# Design review: a nanobody against a Burkholderiaceae DUF3303 protein

The surface this nanobody covers on its target, a DUF3303 domain-containing protein from Burkholderiaceae, is largely helical and rich in aromatic side chains. Acidic and basic residues lie among them, and stretches of strand and proline-bearing loop complete the site.

Target sequence: MTKLWMLNIQGPDDVVAAPSKEDADKVASAFNAYWSAYLAKQRAQSVADGRNPDHWPTVTAVVIEWDGSASEHAESVAKYWPEYAEYLKFDAARTGASS

Starting nanobody: QVQLVESGGGMVQPGGSLRLSCAASGFDFSAYWMSWVRRAPGKGPEWVSYIFSKSGYTLYADSVKGRFTISRDNAKNTLYLQMNSLKPEDTALYYCARSLFGLDDFAYWGQGTQVTVSS

Computed backbone of the complex, before any changes:
Amino acid sequence: MTKLWMLNIQGPDDVVAAPSKEDADKVASAFNAYWSAYLAKQRAQSVADGRNPDHWPTVTAVVIEWDGSASEHAESVAKYWPEYAEYLKFDAARTGASS
Amino acid sequence: QVQLVESGGGMVQPGGSLRLSCAASGFDFSAYWMSWVRRAPGKGPEWVSYIFSKSGYTLYADSVKGRFTISRDNAKNTLYLQMNSLKPEDTALYYCARSLFGLDDFAYWGQGTQVTVSS
Repeated sequence: MTKLWMLNIQGPDDVVAAPSKEDADKVASAFNAYWSAYLAKQRAQSVADGRNPDHWPTVTAVVIEWDGSASEHAESVAKYWPEYAEYLKFDAARTGASS
Repeated sequence: QVQLVESGGGMVQPGGSLRLSCAASGFDFSAYWMSWVRRAPGKGPEWVSYIFSKSGYTLYADSVKGRFTISRDNAKNTLYLQMNSLKPEDTALYYCARSLFGLDDFAYWGQGTQVTVSS
């Protein structure tokens, strides 16, 4: 497969190129698990405090096809991907898969 | 060598303001989400704010929303936290952190700067 892939971070409107579709899928899953749990906890706390829970945004990674050049893709992977790959560590820690 | 050095803490009265700074070196600062985390005496770490790397989107804990403002200057490799309307419960050691792992990895957070709010 010669297609290039990225994460679109809905909410912040960030984009980050992924090294492969498999890496994008894994990191998106970990990212979404982290943020959905974190934001659900924040919304519940807001309700408990008598505050409007809808002030918390949604933050969701979606895997989509890259629409730029291959050179721009490579640059984005090199610069931005390392941080997003770290979400796999959060997911492993949360599930107990790594010790 | 990742280094994060916080500064700008001090003692202020309730209602006062402080601006914290975090000087970053040893990595591509503009490529990373940055955060402020605080630790009150005898308590675990509490996330305060995030700022995203590319978009500059910001997110705040409910306890500080409307009072604190996170910002970054990528040209100076510096992260800021403007704290207004300070309350005694804001008293804590404030850390800047790289990425989302919080305070468990010293390679990703600084030594902290003390903020004390008391009359």

All structures and outcomes here are computed predictions, and none has been tested experimentally. Numbering runs sequentially along each chain and follows no antibody scheme. Residues belong to the binder unless marked as the target's.

At the start, CDR1 meets target K79 and E83, with W33 against target F31, W35 and Y84. CDR2 covers target P12, D14, W35 and P57, while CDR3 reaches target E86, Y87 and F90. Each variant is made from the best design so far, called the template, and compared with it.

## CDR2 and its neighboring loops

The variant combining S30I and Y57F seems, in the prediction, to bind less strongly than the template. In CDR1, S30 hydrogen-bonds to target K79, and in CDR2, Y57 rests on target P12 and P57. Both changes remove a hydroxyl, but the variant cannot be placed reliably on the target and their effects cannot be separated.

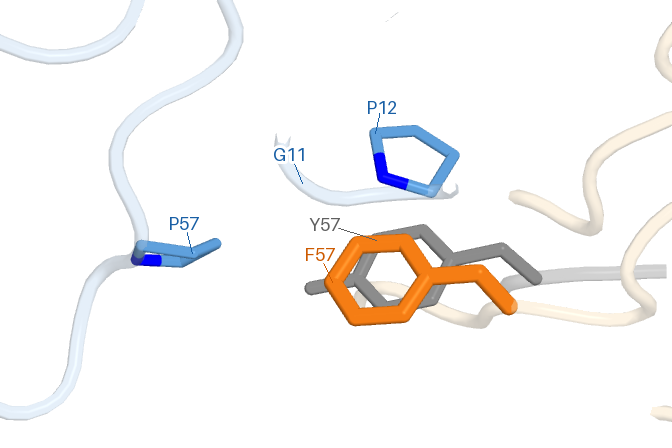
Y57F near target G11, P12 and P57, with the old side chain gray, the new one orange and target residues blue. The close-ups each come from a single predicted structure, whose polar contacts are dashed; the text follows the consensus of the predictions, so the two can differ.

F52W, in CDR2, is predicted to be favorable for binding. Phenylalanine touches target P12, and tryptophan keeps that contact while reaching target W35. Elsewhere, L103 gains contact with target Y38. The larger ring probably fills this hydrophobic patch better, and F52W enters the template.

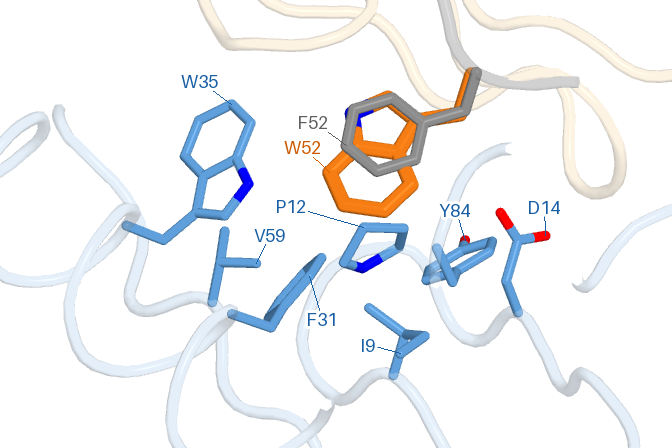
F52W among target I9, P12, F31 and W35.

With Y57R in CDR2 and F101Y in CDR3, the binder's hold is expected to loosen. In the template, Y57 lies against target P12, while F101 contacts target E86 and F90 and bonds through its backbone to target Y34. Greater polarity may suit these sites poorly, but there is no dependable structure to implicate either change.

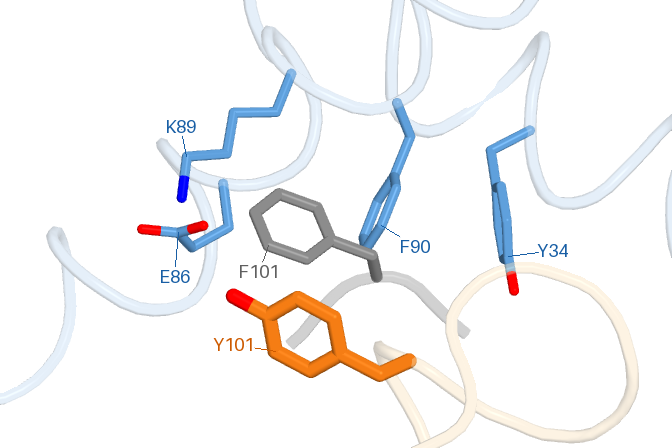
F101Y beside target Y34, E86, K89 and F90.

For Y50I with K54H, both in CDR2, the computed consequence is a loss in binding. Isoleucine retains tyrosine's contact with target W35. Histidine stays against target Y80, as lysine does, and adds hydrogen bonds to target D14 and the backbone of target V15. W47 also gains contact with target Y38, so the contacts do not explain the decline.

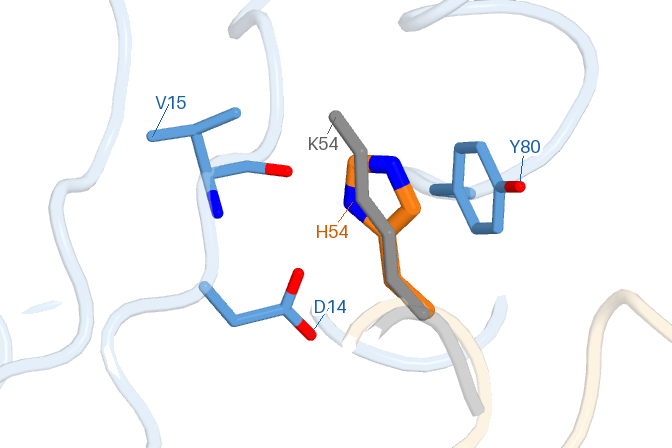
K54H beside target D14, V15 and Y80.

If the template receives Y57I alone, it is predicted to bind much less strongly. Tyrosine lies against target P12, whereas the isoleucine variant finds no reliable binding orientation. Flat aromatic rings stack well on proline, and a branched aliphatic side chain is probably a poor substitute.

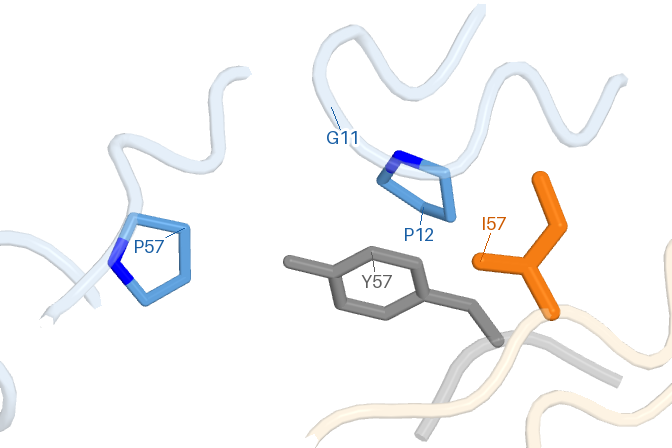
Y57I near target G11, P12 and P57.

The W52Y variant appears to bind less strongly than the template in the model. Tryptophan spans target P12 and W35, but with tyrosine the binder's placement becomes uncertain. Since phenylalanine also trails tryptophan, this patch seems to prefer the broad indole to a single ring.

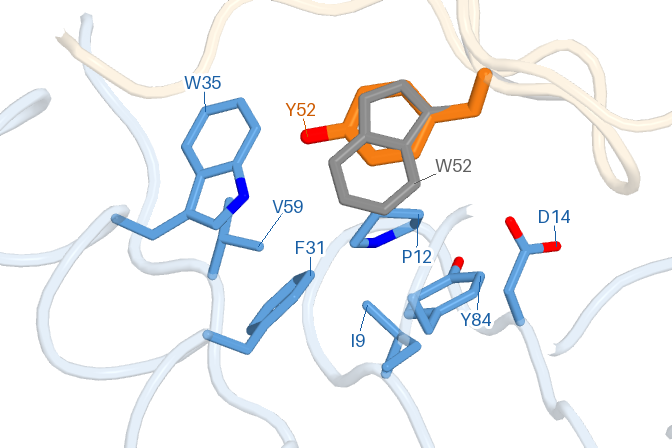
W52Y among target I9, P12, F31 and W35.

K54N is computed to be unfavorable for binding. Asparagine keeps lysine's contact with target Y80 and adds a hydrogen bond to the backbone of target V15, while D62 picks up target H55. As with histidine, extra polar contact brings no improvement. Lysine's length or its charge near target D14 may matter, though the contacts do not establish this.

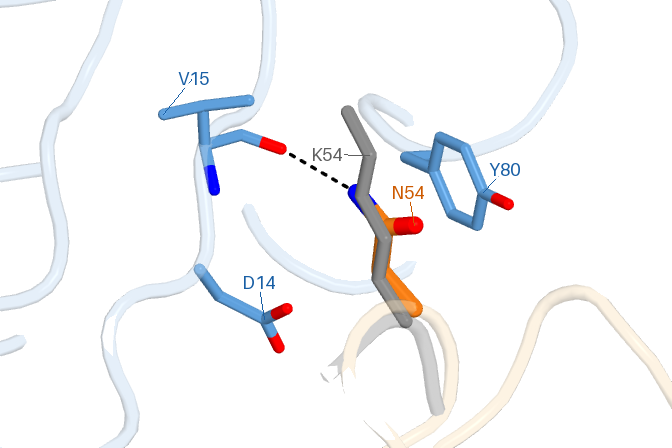
K54N beside target D14, V15 and Y80.

## Around target K79 and E83

When S30Y and A31W are both present in CDR1, the predicted hold loosens sharply. The template's small side chains meet target K79, serine by a hydrogen bond and alanine by close contact. The variant has no trustworthy bound structure. Crowding by the large rings is plausible, but neither can be blamed alone.

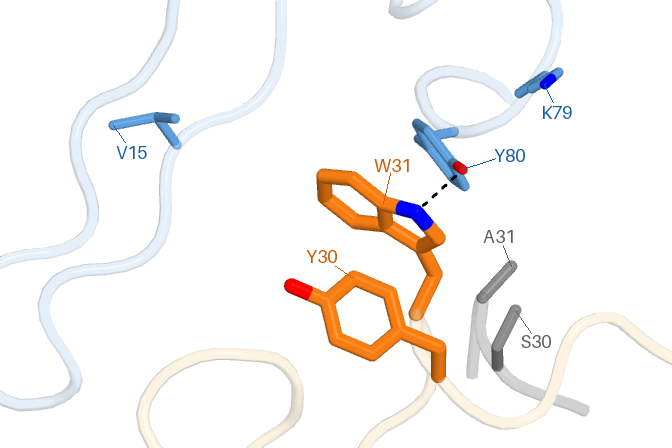
S30Y and A31W near target V15, K79 and Y80.

Pairing S53R in CDR2 with L103N in CDR3 brings a predicted loss in binding. S53 only grazes target Y80 and E83, whereas arginine forms salt bridges with target D14 and E83 and a hydrogen bond to target Y84. N103 keeps leucine's contact with target Y38 and adds target Y34. However, the binder shifts: K54 leaves target Y80, and S55 loses backbone-mediated bonds with target P12 and D14. These losses may outweigh the new contacts.

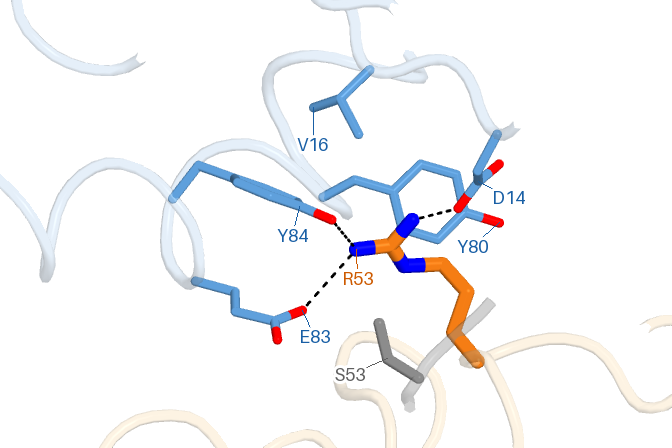
S53R among target D14, Y80, E83 and Y84.

If W33S is made in CDR1, the binder is expected to bind far more strongly. Tryptophan contacts target F31, W35, E83 and Y84, hydrogen-bonding to the last. Serine gives up that packing, keeps the backbone bond to target E83 and adds a side-chain bond to it. Elsewhere, R98 gains a salt bridge with target E86 and W47 meets target Y38, while G102 and L103 release target Y34 and Y38, respectively.

A small hydroxyl suits a carboxylate partner, and removing bulk may let the surrounding loops settle better. W33S joins F52W in the template.

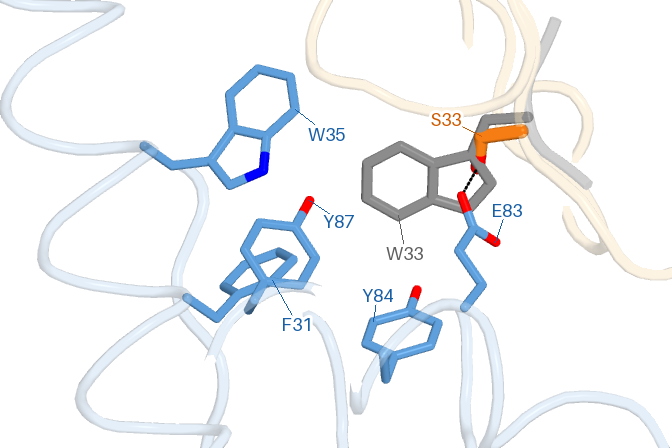
W33S among target F31, W35, E83 and Y84.

The variant with S33F in CDR1 and S55D in CDR2 looks far weaker than the template in predicted binding. Phenylalanine reaches target W35 but loses serine's side-chain bond to target E83. Aspartate replaces the hydrogen bonds from S55 to target P12 and D14 with a negative charge beside target D14, which probably repels it. Either change could account for the drop.

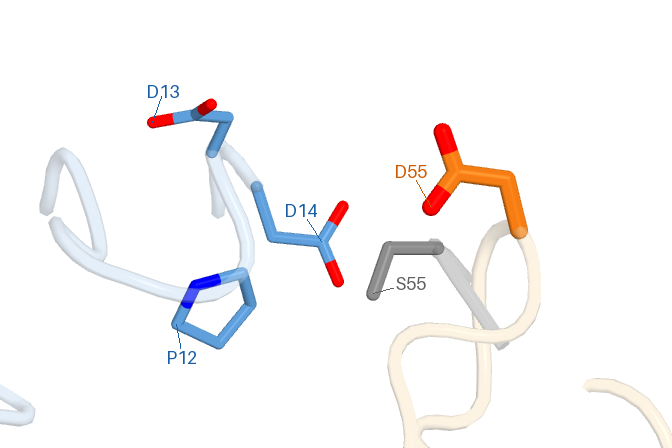
S55D beside target P12, D13 and D14.

S33H alone is predicted to be strongly unfavorable for binding. Histidine leans on target E83 and Y84 and retains the backbone bond to target E83, but the side-chain bond disappears. S55 also loses its bonds to target D14. Every ring tried at position 33 lacks serine's side-chain bond to target E83, suggesting that the site suits a small donor.

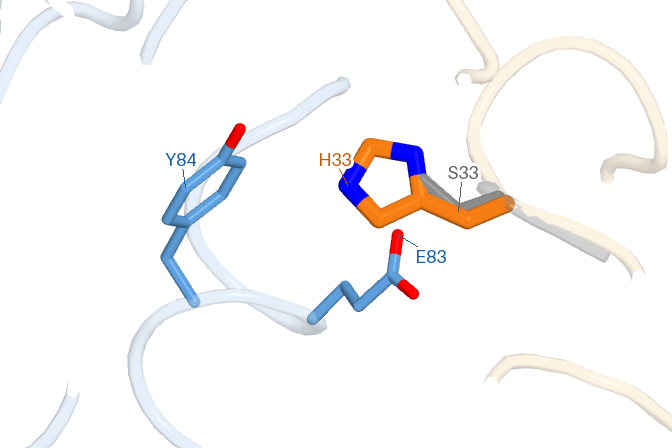
S33H beside target E83 and Y84.

With A31N in place, the modelled hold on the target loosens. Asparagine keeps alanine's contact with target K79 and adds a hydrogen bond to its backbone. That same lysine, however, loses its salt bridge with D28 and its hydrogen bond with S30, which is probably a poor exchange.

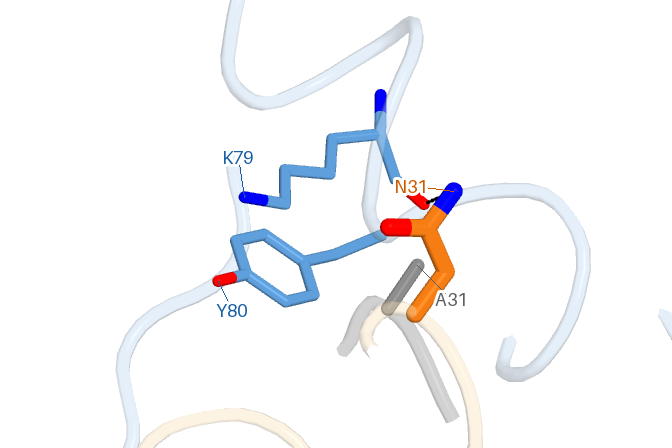
A31N beside target K79 and Y80.

## Around target P57 and W35

For L59R in CDR2, the computed result is a large loss in binding. Leucine nestles against target W35 and P57, while arginine only skims target G11 and P57. The binder moves, losing the side-chain bond from S33 to target E83 and the contact between Y50 and target W35, though Y32 and K43 find new partners. A long, charged side chain seems ill suited to this nonpolar spot.

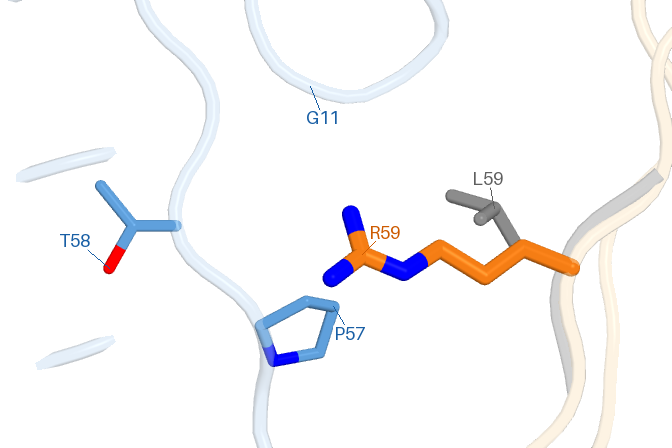
L59R near target G11, P57 and T58, with the old binder overlaid on the new pose.

If A31W in CDR1 is combined with Y57A in CDR2, the binder is predicted to bind less strongly. W31 still touches target K79, but D28 and S30 lose their bonds to it, as with A31N. A57 retains target P12 and gives up target P57. Both changes plausibly carry a cost, although their shares are unknown.

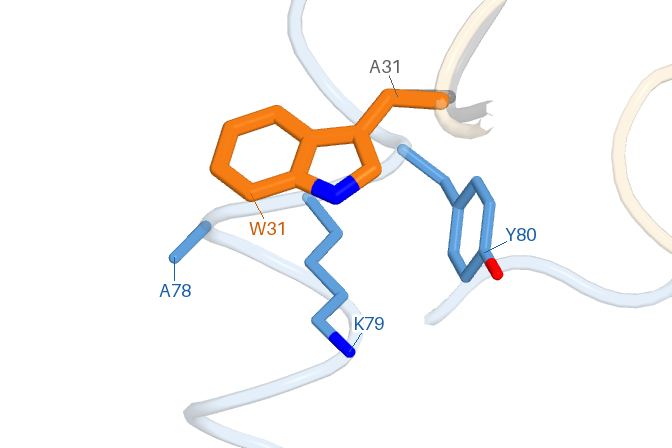
A31W beside target A78, K79 and Y80.

The variant carrying S99P and L103I in CDR3 seems, as modelled, to bind more strongly than the template. Proline gives up serine's hydrogen bond to target E83 and has no lasting target contact. Leucine at 103 has no stable partner, whereas isoleucine rests against target W35 and Y38 and bonds through its backbone to target Y34. G102 gains a backbone bond to target Y87, while some framework contacts lapse.

Proline may shape the loop while isoleucine fits the aromatic surface, but neither is tested alone. Both are carried forward.

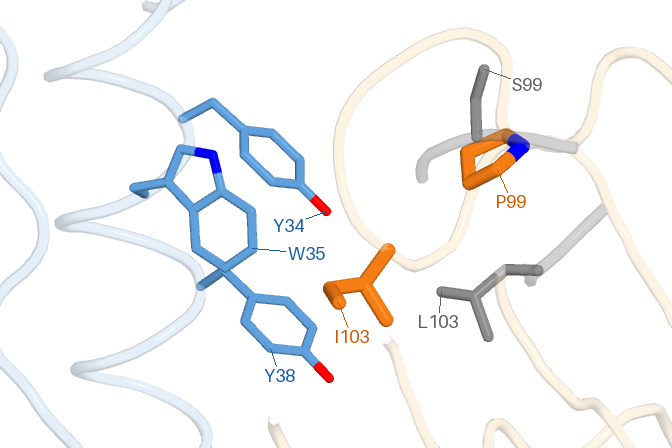
S99P and L103I with target Y34, W35 and Y38, the old binder overlaid on the new pose.

## The interface as a whole

The best design carries W33S, F52W, S99P and L103I. It is predicted to bind far better than the start, with a confidently modelled interface.

Its sequence: QVQLVESGGGMVQPGGSLRLSCAASGFDFSAYSMSWVRRAPGKGPEWVSYIWSKSGYTLYADSVKGRFTISRDNAKNTLYLQMNSLKPEDTALYYCARPLFGIDDFAYWGQGTQVTVSS

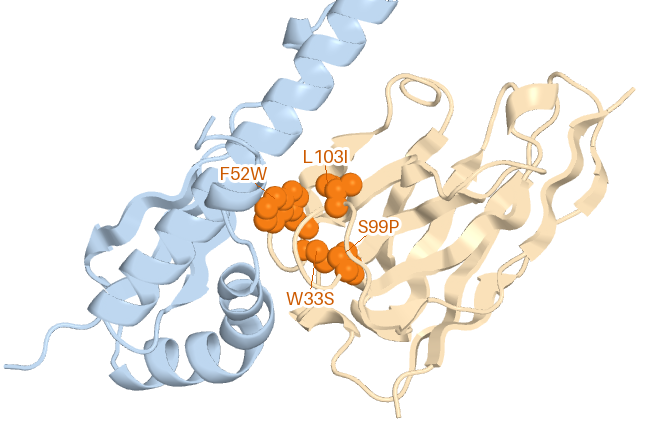
The final complex, with the target pale blue, the binder pale orange and side chains that differ from the start as orange spheres.

The predictions favor tryptophan at 52, filling the hydrophobic patch of target I9, P12, F31, W35 and V59. Around it, they favor keeping Y50 on target W35, an aromatic Y57 on target P12 and P57, and a nonpolar L59 against target W35 and P57. In CDR3, they prefer P99 together with I103, alongside an F101 that lies on target Y34, Y87 and F90.

The acidic sites appear to suit small hydrogen-bond donors, S33 for target E83 and S55 for target D14. Lysine remains the preferred residue at 54, and a compact S30 and A31 leave target K79 free to pair with D28.

The predictions argue against rings at 33, larger side chains at 31, a smaller ring at 52, isoleucine at 57 and arginine at 59. A negative charge at 55 is also suspect, though it appears only alongside another change. New polar contacts deserve caution whenever they displace the existing bonds to target D14, K79 or E83.